# Reading an Antibody Interface on a PilZ Domain

How does an antibody hold a surface that is greasy in the middle and polar at the edges? The target is a PilZ domain-containing protein from Zooshikella; many PilZ domains bind the bacterial messenger cyclic di-GMP. The site combines exposed strands, rich in tryptophan and other nonpolar side chains, with a proline-containing loop and scattered polar groups. A binder must cover the greasy parts while giving the polar ones suitable partners.

Structures and outcomes alike are computed: each edit's effect is inferred from how a structure prediction rates the interface, and nothing is measured. Whether any design really binds is unknown.

Target sequence: MNDRRKEQRISIAQPLEVYDVHTEHKLGSLVDLSYSGFMLLTTQSISPSRIFQCRLHLTDVPKEERTLNLGVECLWATPSNAPTLFWAGFHIIDISESAQSALEQFIDAHSEAYQTSESNS

Starting antibody, heavy-chain and light-chain variable domains: VH: QVQLVQSGAEVKKPGASVKVSCRASGYTVARHQNSWVRQAPGQGLEWMGWIWALYDIIDYSQKLQGRVTMTTDTSTNTVYMELRTLQSDDTAVYYCARNPPPGFGSPGPIGMDVWGQGTTVTVSS VL: DVVMTQSPLSLPVTLGQPASISCRSSQSLLQPSGNTSLNWFQQGPGQSPRRLIYKVSDRTSGVPDRFSGSGSGTDFTLKISRVEAEDVGVYYCMQDSHSPSTFGGGTKVEIK

Here is the predicted structure of the unmutated complex.
Amino acid sequence: MNDRRKEQRISIAQPLEVYDVHTEHKLGSLVDLSYSGFMLLTTQSISPSRIFQCRLHLTDVPKEERTLNLGVECLWATPSNAPTLFWAGFHIIDISESAQSALEQFIDAHSEAYQTSESNS
Amino acid sequence: QVQLVQSGAEVKKPGASVKVSCRASGYTVARHQNSWVRQAPGQGLEWMGWIWALYDIIDYSQKLQGRVTMTTDTSTNTVYMELRTLQSDDTAVYYCARNPPPGFGSPGPIGMDVWGQGTTVTVSS
Amino acid sequence: DVVMTQSPLSLPVTLGQPASISCRSSQSLLQPSGNTSLNWFQQGPGQSPRRLIYKVSDRTSGVPDRFSGSGSGTDFTLKISRVEAEDVGVYYCMQDSHSPSTFGGGTKVEIK
Repeated sequence: MNDRRKEQRISIAQPLEVYDVHTEHKLGSLVDLSYSGFMLLTTQSISPSRIFQCRLHLTDVPKEERTLNLGVECLWATPSNAPTLFWAGFHIIDISESAQSALEQFIDAHSEAYQTSESNS
Repeated sequence: QVQLVQSGAEVKKPGASVKVSCRASGYTVARHQNSWVRQAPGQGLEWMGWIWALYDIIDYSQKLQGRVTMTTDTSTNTVYMELRTLQSDDTAVYYCARNPPPGFGSPGPIGMDVWGQGTTVTVSS
Repeated sequence: DVVMTQSPLSLPVTLGQPASISCRSSQSLLQPSGNTSLNWFQQGPGQSPRRLIYKVSDRTSGVPDRFSGSGSGTDFTLKISRVEAEDVGVYYCMQDSHSPSTFGGGTKVEIK
């Protein structure tokens, strides 16, 4: 049977930062987010296949759910069309059930920014 | 539907400034790269720069650095381009355009998918 | 800056016949991710540009399948399999694999 939930992607309405847990440095700024991955704008040239333990700080959610701990793998990275910046895409490979639920609730609450069915077809 | 509607034609004297507005509907302007491109009479397209207000990133063409300013007004969902110290060779049609939103399955930049109708700026003495 | 060179500069065509436009970049547009950010735009007389092709060969929604893009590295081609009256205008290639974004000089397509 089909899973009727298609993977939603949302455009970020305000800057959300992702931190590398090991170094405590900013890994990048979130550009989009889905149930299984995200894209960052970063100052680092990140190699594909690198794995990070990351911390994502959500806004507008209860304090207990504001910080998500994620294991992620870089799938690709490419120079952006802005000087010194890179796009990097990540797959979430490790996430607790509670963090997954918080992530999905956050995406669902903000999904209307994606929903404009479209008048341009 | 996504639309970009620009302010009307301008006639300016050399040395003046012009500020062109580009009002977006159907998307939030701050969440996208928004580019400006100009076209002198009978000439090709010239990239001027872009702004991505969400990240506070602005990149101007080197030719125009120091004379151009791009800003956004989130309350009106509008992008502005101001060009100062106008000369006769700044006579052109000025376009705003949206770059497609970045996506997980679409690494790297994708060209402008929605364009405004253009604003003719004429600089003559 | 990456220089984009289009040929021909002017392309008179007969209605219903094929047309082909070349675009060459001064350096490879292949990014480390494996993507190539090469776009084609069409500007009809008195109109704004519209995007026809992105990522070398992907058609924008609503663009007829008589338009196709191909190429790799530094050499790219836009083809129109059968030119229609509405296809007149100037065609531009544009790269944004490298900062800053740069356009080709344009190819004017006219019906004979």

Antibody residues are numbered consecutively along each chain, not by an antibody scheme. In the starting model, heavy-chain W52, P102 and F104 cover the target's strands, while light-chain Q31, P32 and S33 sit near target T78 and P79. This start is the first reference. An edit is carried forward only when its design replaces the reference.

## Heavy-chain CDR-H2 at the proline loop

Does combining heavy-chain L54F with light-chain S33D leave predicted binding unchanged? Yes, it stays about the same, and the reference stands. Heavy-chain L54 rests on target Q14 and P15; F54 keeps both and adds I12. Light-chain D33 keeps the serine's contact with T78. The modelled pose shifts, and heavy-chain F104 loses R9 and L75, so the added contact may simply be offset elsewhere.

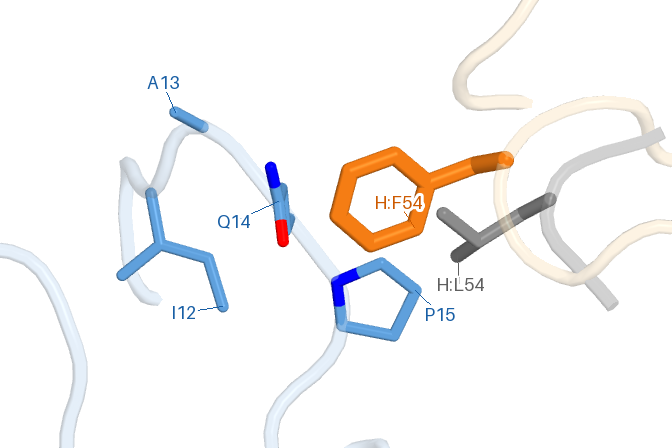
Close-up of heavy-chain L54F, with the old side chain in gray, the new one in orange and target residues I12, A13, Q14 and P15 in blue. Throughout, dashed lines are the polar contacts of just the one model drawn; some don't hold up in repeat predictions, and the text doesn't count them.

Should heavy-chain L54H be avoided? Yes, predicted binding drops, and the reference is kept. Leucine's contacts with target Q14 and P15 give way to a histidine that the model cannot place with confidence. A likely reason is polarity: histidine is less suited than leucine to a nonpolar contact with P15.

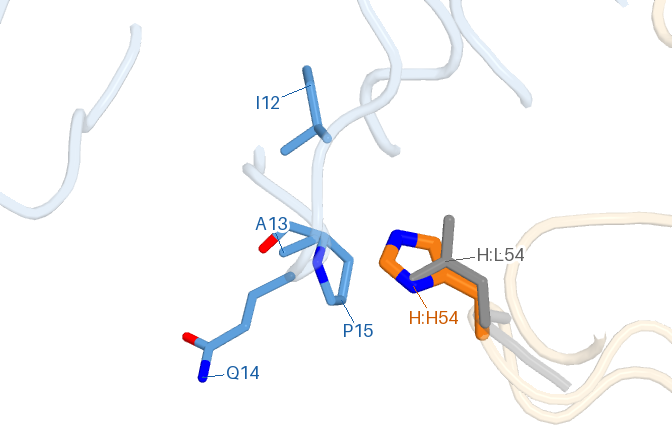
Close-up of heavy-chain L54H beside target residues I12, A13, Q14 and P15.

## Heavy-chain CDR-H3 and CDR-H1 across the strands

Does the heavy-chain P102F/G103T design retain, exceed or fall short of the reference's predicted binding? It exceeds it by a wide margin and becomes the new reference. F102 touches the same target residues as P102 did: V31, M39 and W87. At 103, glycine and threonine alike make only slight contact with the target. The larger aromatic surface of F102 plausibly suits this greasy patch, but the edits arrive together, so neither can claim the gain.

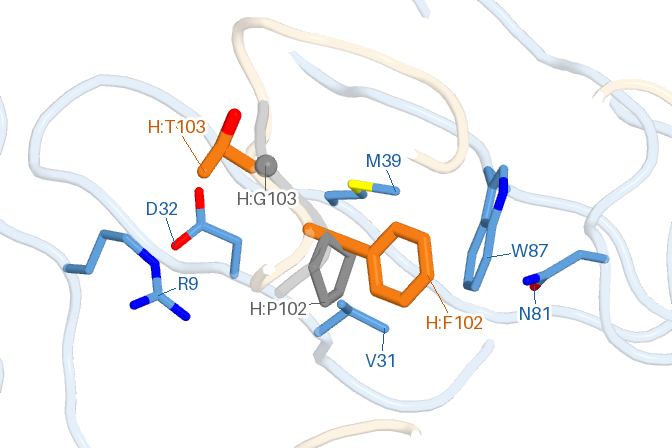
Close-up of heavy-chain P102F/G103T near target residues R9, V31, D32, M39, N81 and W87.

Does heavy-chain R31K/T103S leave predicted binding unchanged? No, it goes down, and the reference stays. R31 has a hydrogen bond and packing contact with target S11; K31 only grazes I12, A13 and Y114. S103 touches much what T103 did, though neighboring P101 loses its contact with R9. Lysine keeps the positive charge, so charge alone does not appear to secure the arginine's contacts. The share owed to each edit remains open.

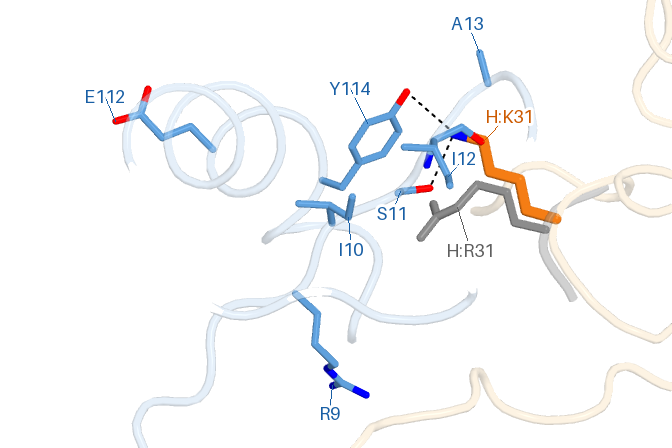
Close-up of heavy-chain R31K with target residues including R9, S11, I12, A13 and Y114.

Should heavy-chain I110E be avoided? No, it boosts predicted binding, and E110 joins the reference. Yet neither isoleucine nor glutamate has a steady contact with the target. Nearby, P109 gains packing on target W87 while W52 loses it. That exchange does not explain the improvement.

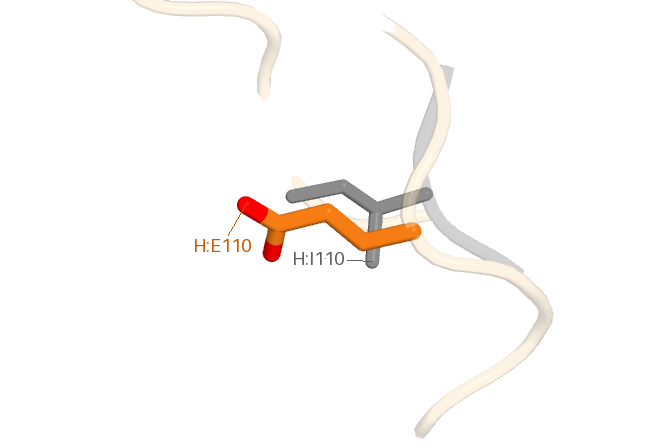
Close-up of heavy-chain I110E, where no target residue is close enough to be drawn.

## Light-chain CDR-L1 beside W76 and T78

Does the light-chain S33A design retain, exceed or fall short of the reference's predicted binding? It exceeds it, and A33 is carried forward. S33 packs on target T78; A33 packs on both T78 and W76. Losing the polar hydroxyl probably suits the tryptophan's nonpolar surface. Around it, light-chain N35 gains a hydrogen bond to T78 as Q31 loses one, and the heavy-chain F104 backbone regains a hydrogen bond to W76.

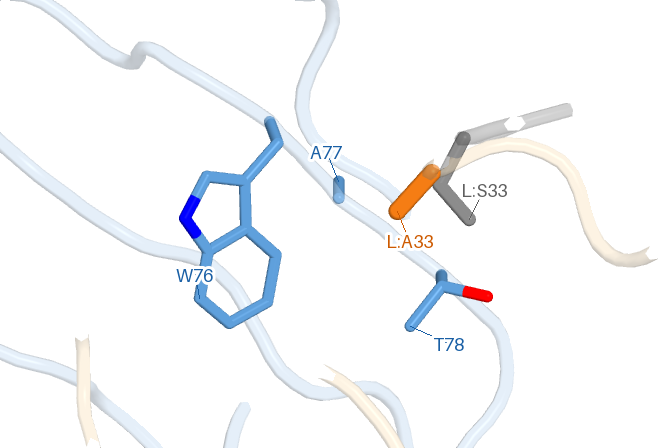
Close-up of light-chain S33A beside target residues W76, A77 and T78.

Does heavy-chain T103G paired with light-chain A33S leave predicted binding unchanged? No, it falls sharply, and the reference stays. T103 packs on target R9, whereas G103 only skims R9, D32 and M39. S33 keeps T78 but gives up W76. Both edits remove nonpolar surface, a plausible reason for the loss. New heavy-chain contacts with target Y114, from R98 and D113, do not make up for it. The drop belongs to the pair.

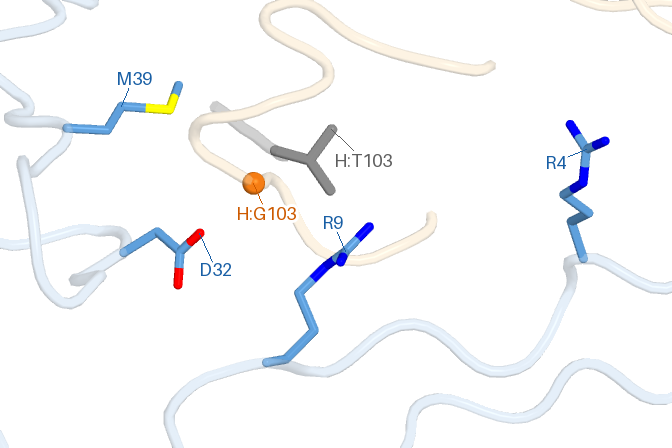
Close-up of heavy-chain T103G with target residues R4, R9, D32 and M39.

## The outer edge of both chains

Should heavy-chain P101L with light-chain S61D be avoided? Not necessarily; the pair is predicted to be neutral, and the reference is unchanged. P101 packs on target R9. L101 keeps that contact and adds packing and a backbone hydrogen bond to Y114. S61 has no steady target contact, and D61 only grazes T116 and E118. The contacts do not show why the additions bring no gain.

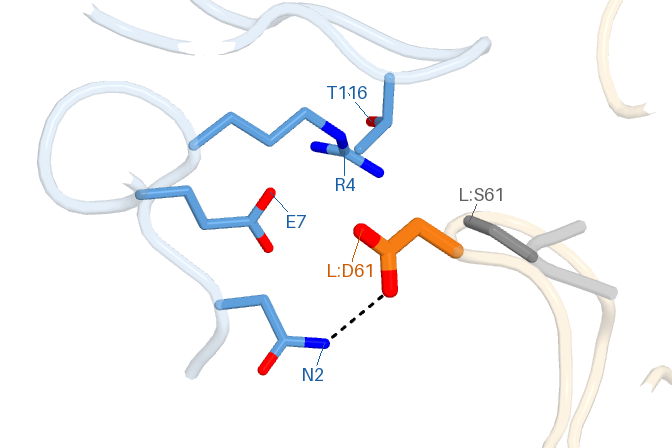
Close-up of light-chain S61D with target residues N2, R4, E7 and T116.

Does the heavy-chain T28K design retain, exceed or fall short of the reference's predicted binding? It retains it, with no meaningful change, so T28 stays in the reference. Neither threonine nor lysine makes a steady contact with the target, which probably explains why the added positive charge matters little.

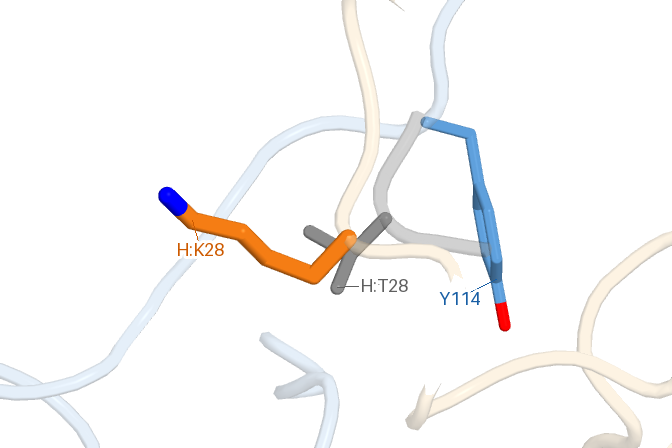
Close-up of heavy-chain T28K with target residue Y114.

## Heavy-chain CDR-H2 and CDR-H3 over the strands

Does heavy-chain Y55I/P101Y leave predicted binding unchanged? No, it goes down heavily, and the reference is retained. Y55 packs on target P15, S29, V31 and L41, and its side chain hydrogen-bonds to the backbone of L30. I55 keeps only S29 and L41. Y101 trades contact with R9 for packing on V31 and a hydrogen bond to its backbone. Isoleucine cannot replace the tyrosine's hydrogen bond, a likely part of the loss, but the pose also shifts and the two edits are not separated.

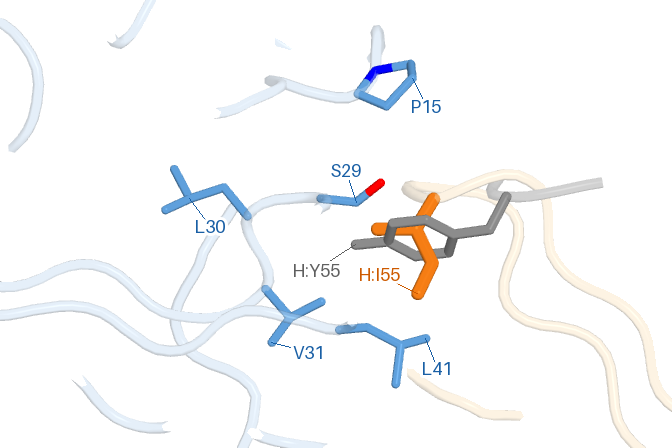
Close-up of heavy-chain Y55I around target residues P15, S29, L30, V31 and L41.

Should heavy-chain F102P be avoided? Yes, predicted binding drops, and F102 remains in the reference. F102 packs on target M39 and W87; P102 touches both and also V31. More partners do not mean a better prediction here. Proline's smaller, non-aromatic surface is a reasonable explanation. Because this edit stands alone, it shows that phenylalanine itself is favored at 102 in this reference.

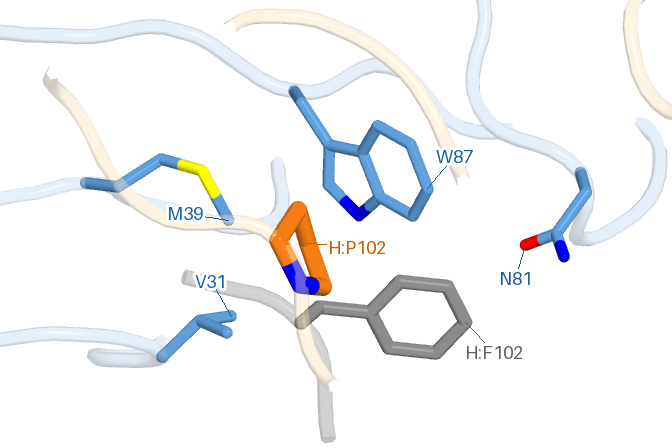
Close-up of heavy-chain F102P near target residues V31, M39, N81 and W87.

## The proline loop and the light-chain edge

Does the heavy-chain R31T/L54V design retain, exceed or fall short of the reference's predicted binding? It retains it, and the reference does not change. R31 packs on target S11 and I12, with a side-chain hydrogen bond to the I12 backbone; T31 packs on I12 and A13 instead. V54 keeps L54's contacts with Q14 and P15 and adds A13. The retained nonpolar contact at 54 may help offset the lost hydrogen bond.

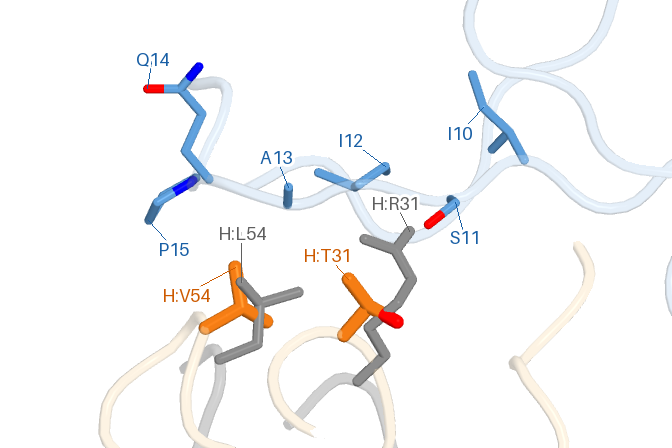
Close-up of heavy-chain R31T/L54V along target residues I10, S11, I12, A13, Q14 and P15.

Does light-chain S61D on its own leave predicted binding unchanged? Yes, it is about the same, and S61 stays. Neither side chain has a steady contact with the target, so the new negative charge probably has little to act on.

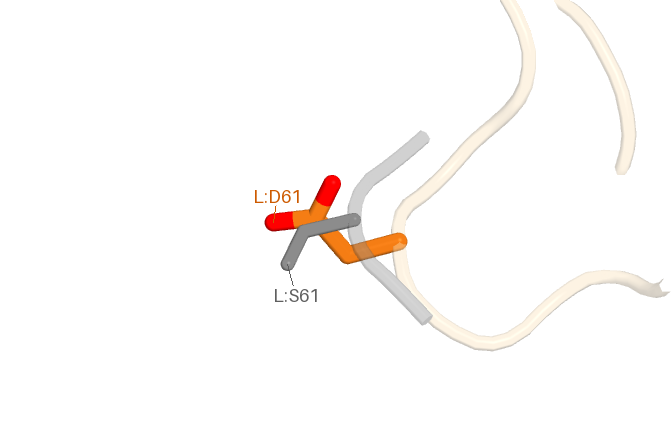
Close-up of light-chain S61D, where no target residue is close enough to be drawn.

Should heavy-chain L54V on its own be avoided? Not necessarily; it is predicted to be neutral, and L54 stays in the reference. L54 packs on target Q14 and P15, while V54 holds only P15. Both side chains are nonpolar, which likely suits the proline.

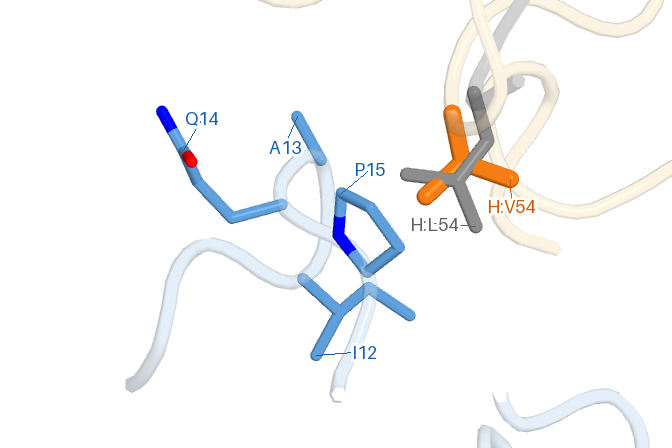
Close-up of heavy-chain L54V near target residues I12, A13, Q14 and P15.

The best design overall is therefore the reference carrying heavy-chain P102F/G103T/I110E and light-chain S33A, predicted to bind far better than the start.

Final antibody, heavy-chain and light-chain variable domains: VH: QVQLVQSGAEVKKPGASVKVSCRASGYTVARHQNSWVRQAPGQGLEWMGWIWALYDIIDYSQKLQGRVTMTTDTSTNTVYMELRTLQSDDTAVYYCARNPPFTFGSPGPEGMDVWGQGTTVTVSS VL: DVVMTQSPLSLPVTLGQPASISCRSSQSLLQPAGNTSLNWFQQGPGQSPRRLIYKVSDRTSGVPDRFSGSGSGTDFTLKISRVEAEDVGVYYCMQDSHSPSTFGGGTKVEIK

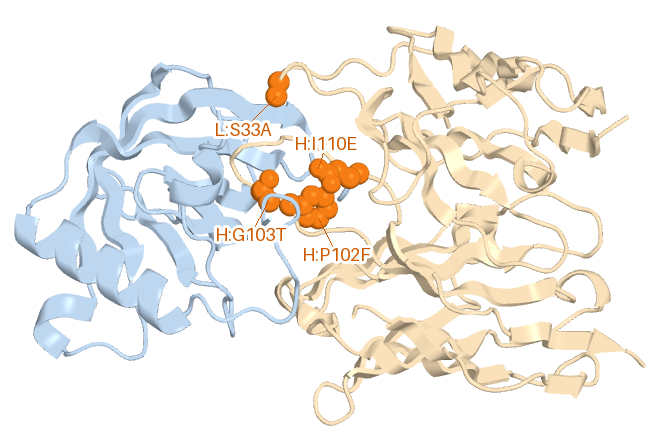
The whole final complex, with the target in pale blue, the antibody in pale orange and the side chains that differ from the start as orange spheres.

## What this target wants from a binder

The predictions favor a broad aromatic side chain at heavy-chain 102, over target M39 and W87; returning to proline costs predicted binding. At light-chain 33 they favor small, nonpolar alanine beside W76 and T78 over serine. Threonine at heavy-chain 103 looks useful near R9, but it was never tested alone.

Heavy-chain 54 wants a nonpolar side chain against P15. Leucine and valine are about equal, phenylalanine is tolerated alongside S33D, and histidine is best avoided. Tyrosine at heavy-chain 55 is worth keeping for its packing and its hydrogen bond to the L30 backbone, though its replacement was tested only together with P101Y.

Heavy-chain 31 is less settled: threonine is tolerated with L54V, while lysine appears only in a weaker pair. Glutamate at heavy-chain 110 is favored for reasons the contacts do not reveal. Heavy-chain 28 and light-chain 61 offer little leverage in the changes tried. Heavy-chain W50, W52 and F104 also cover much of the site, but they were never varied, so their importance is inferred from contacts alone.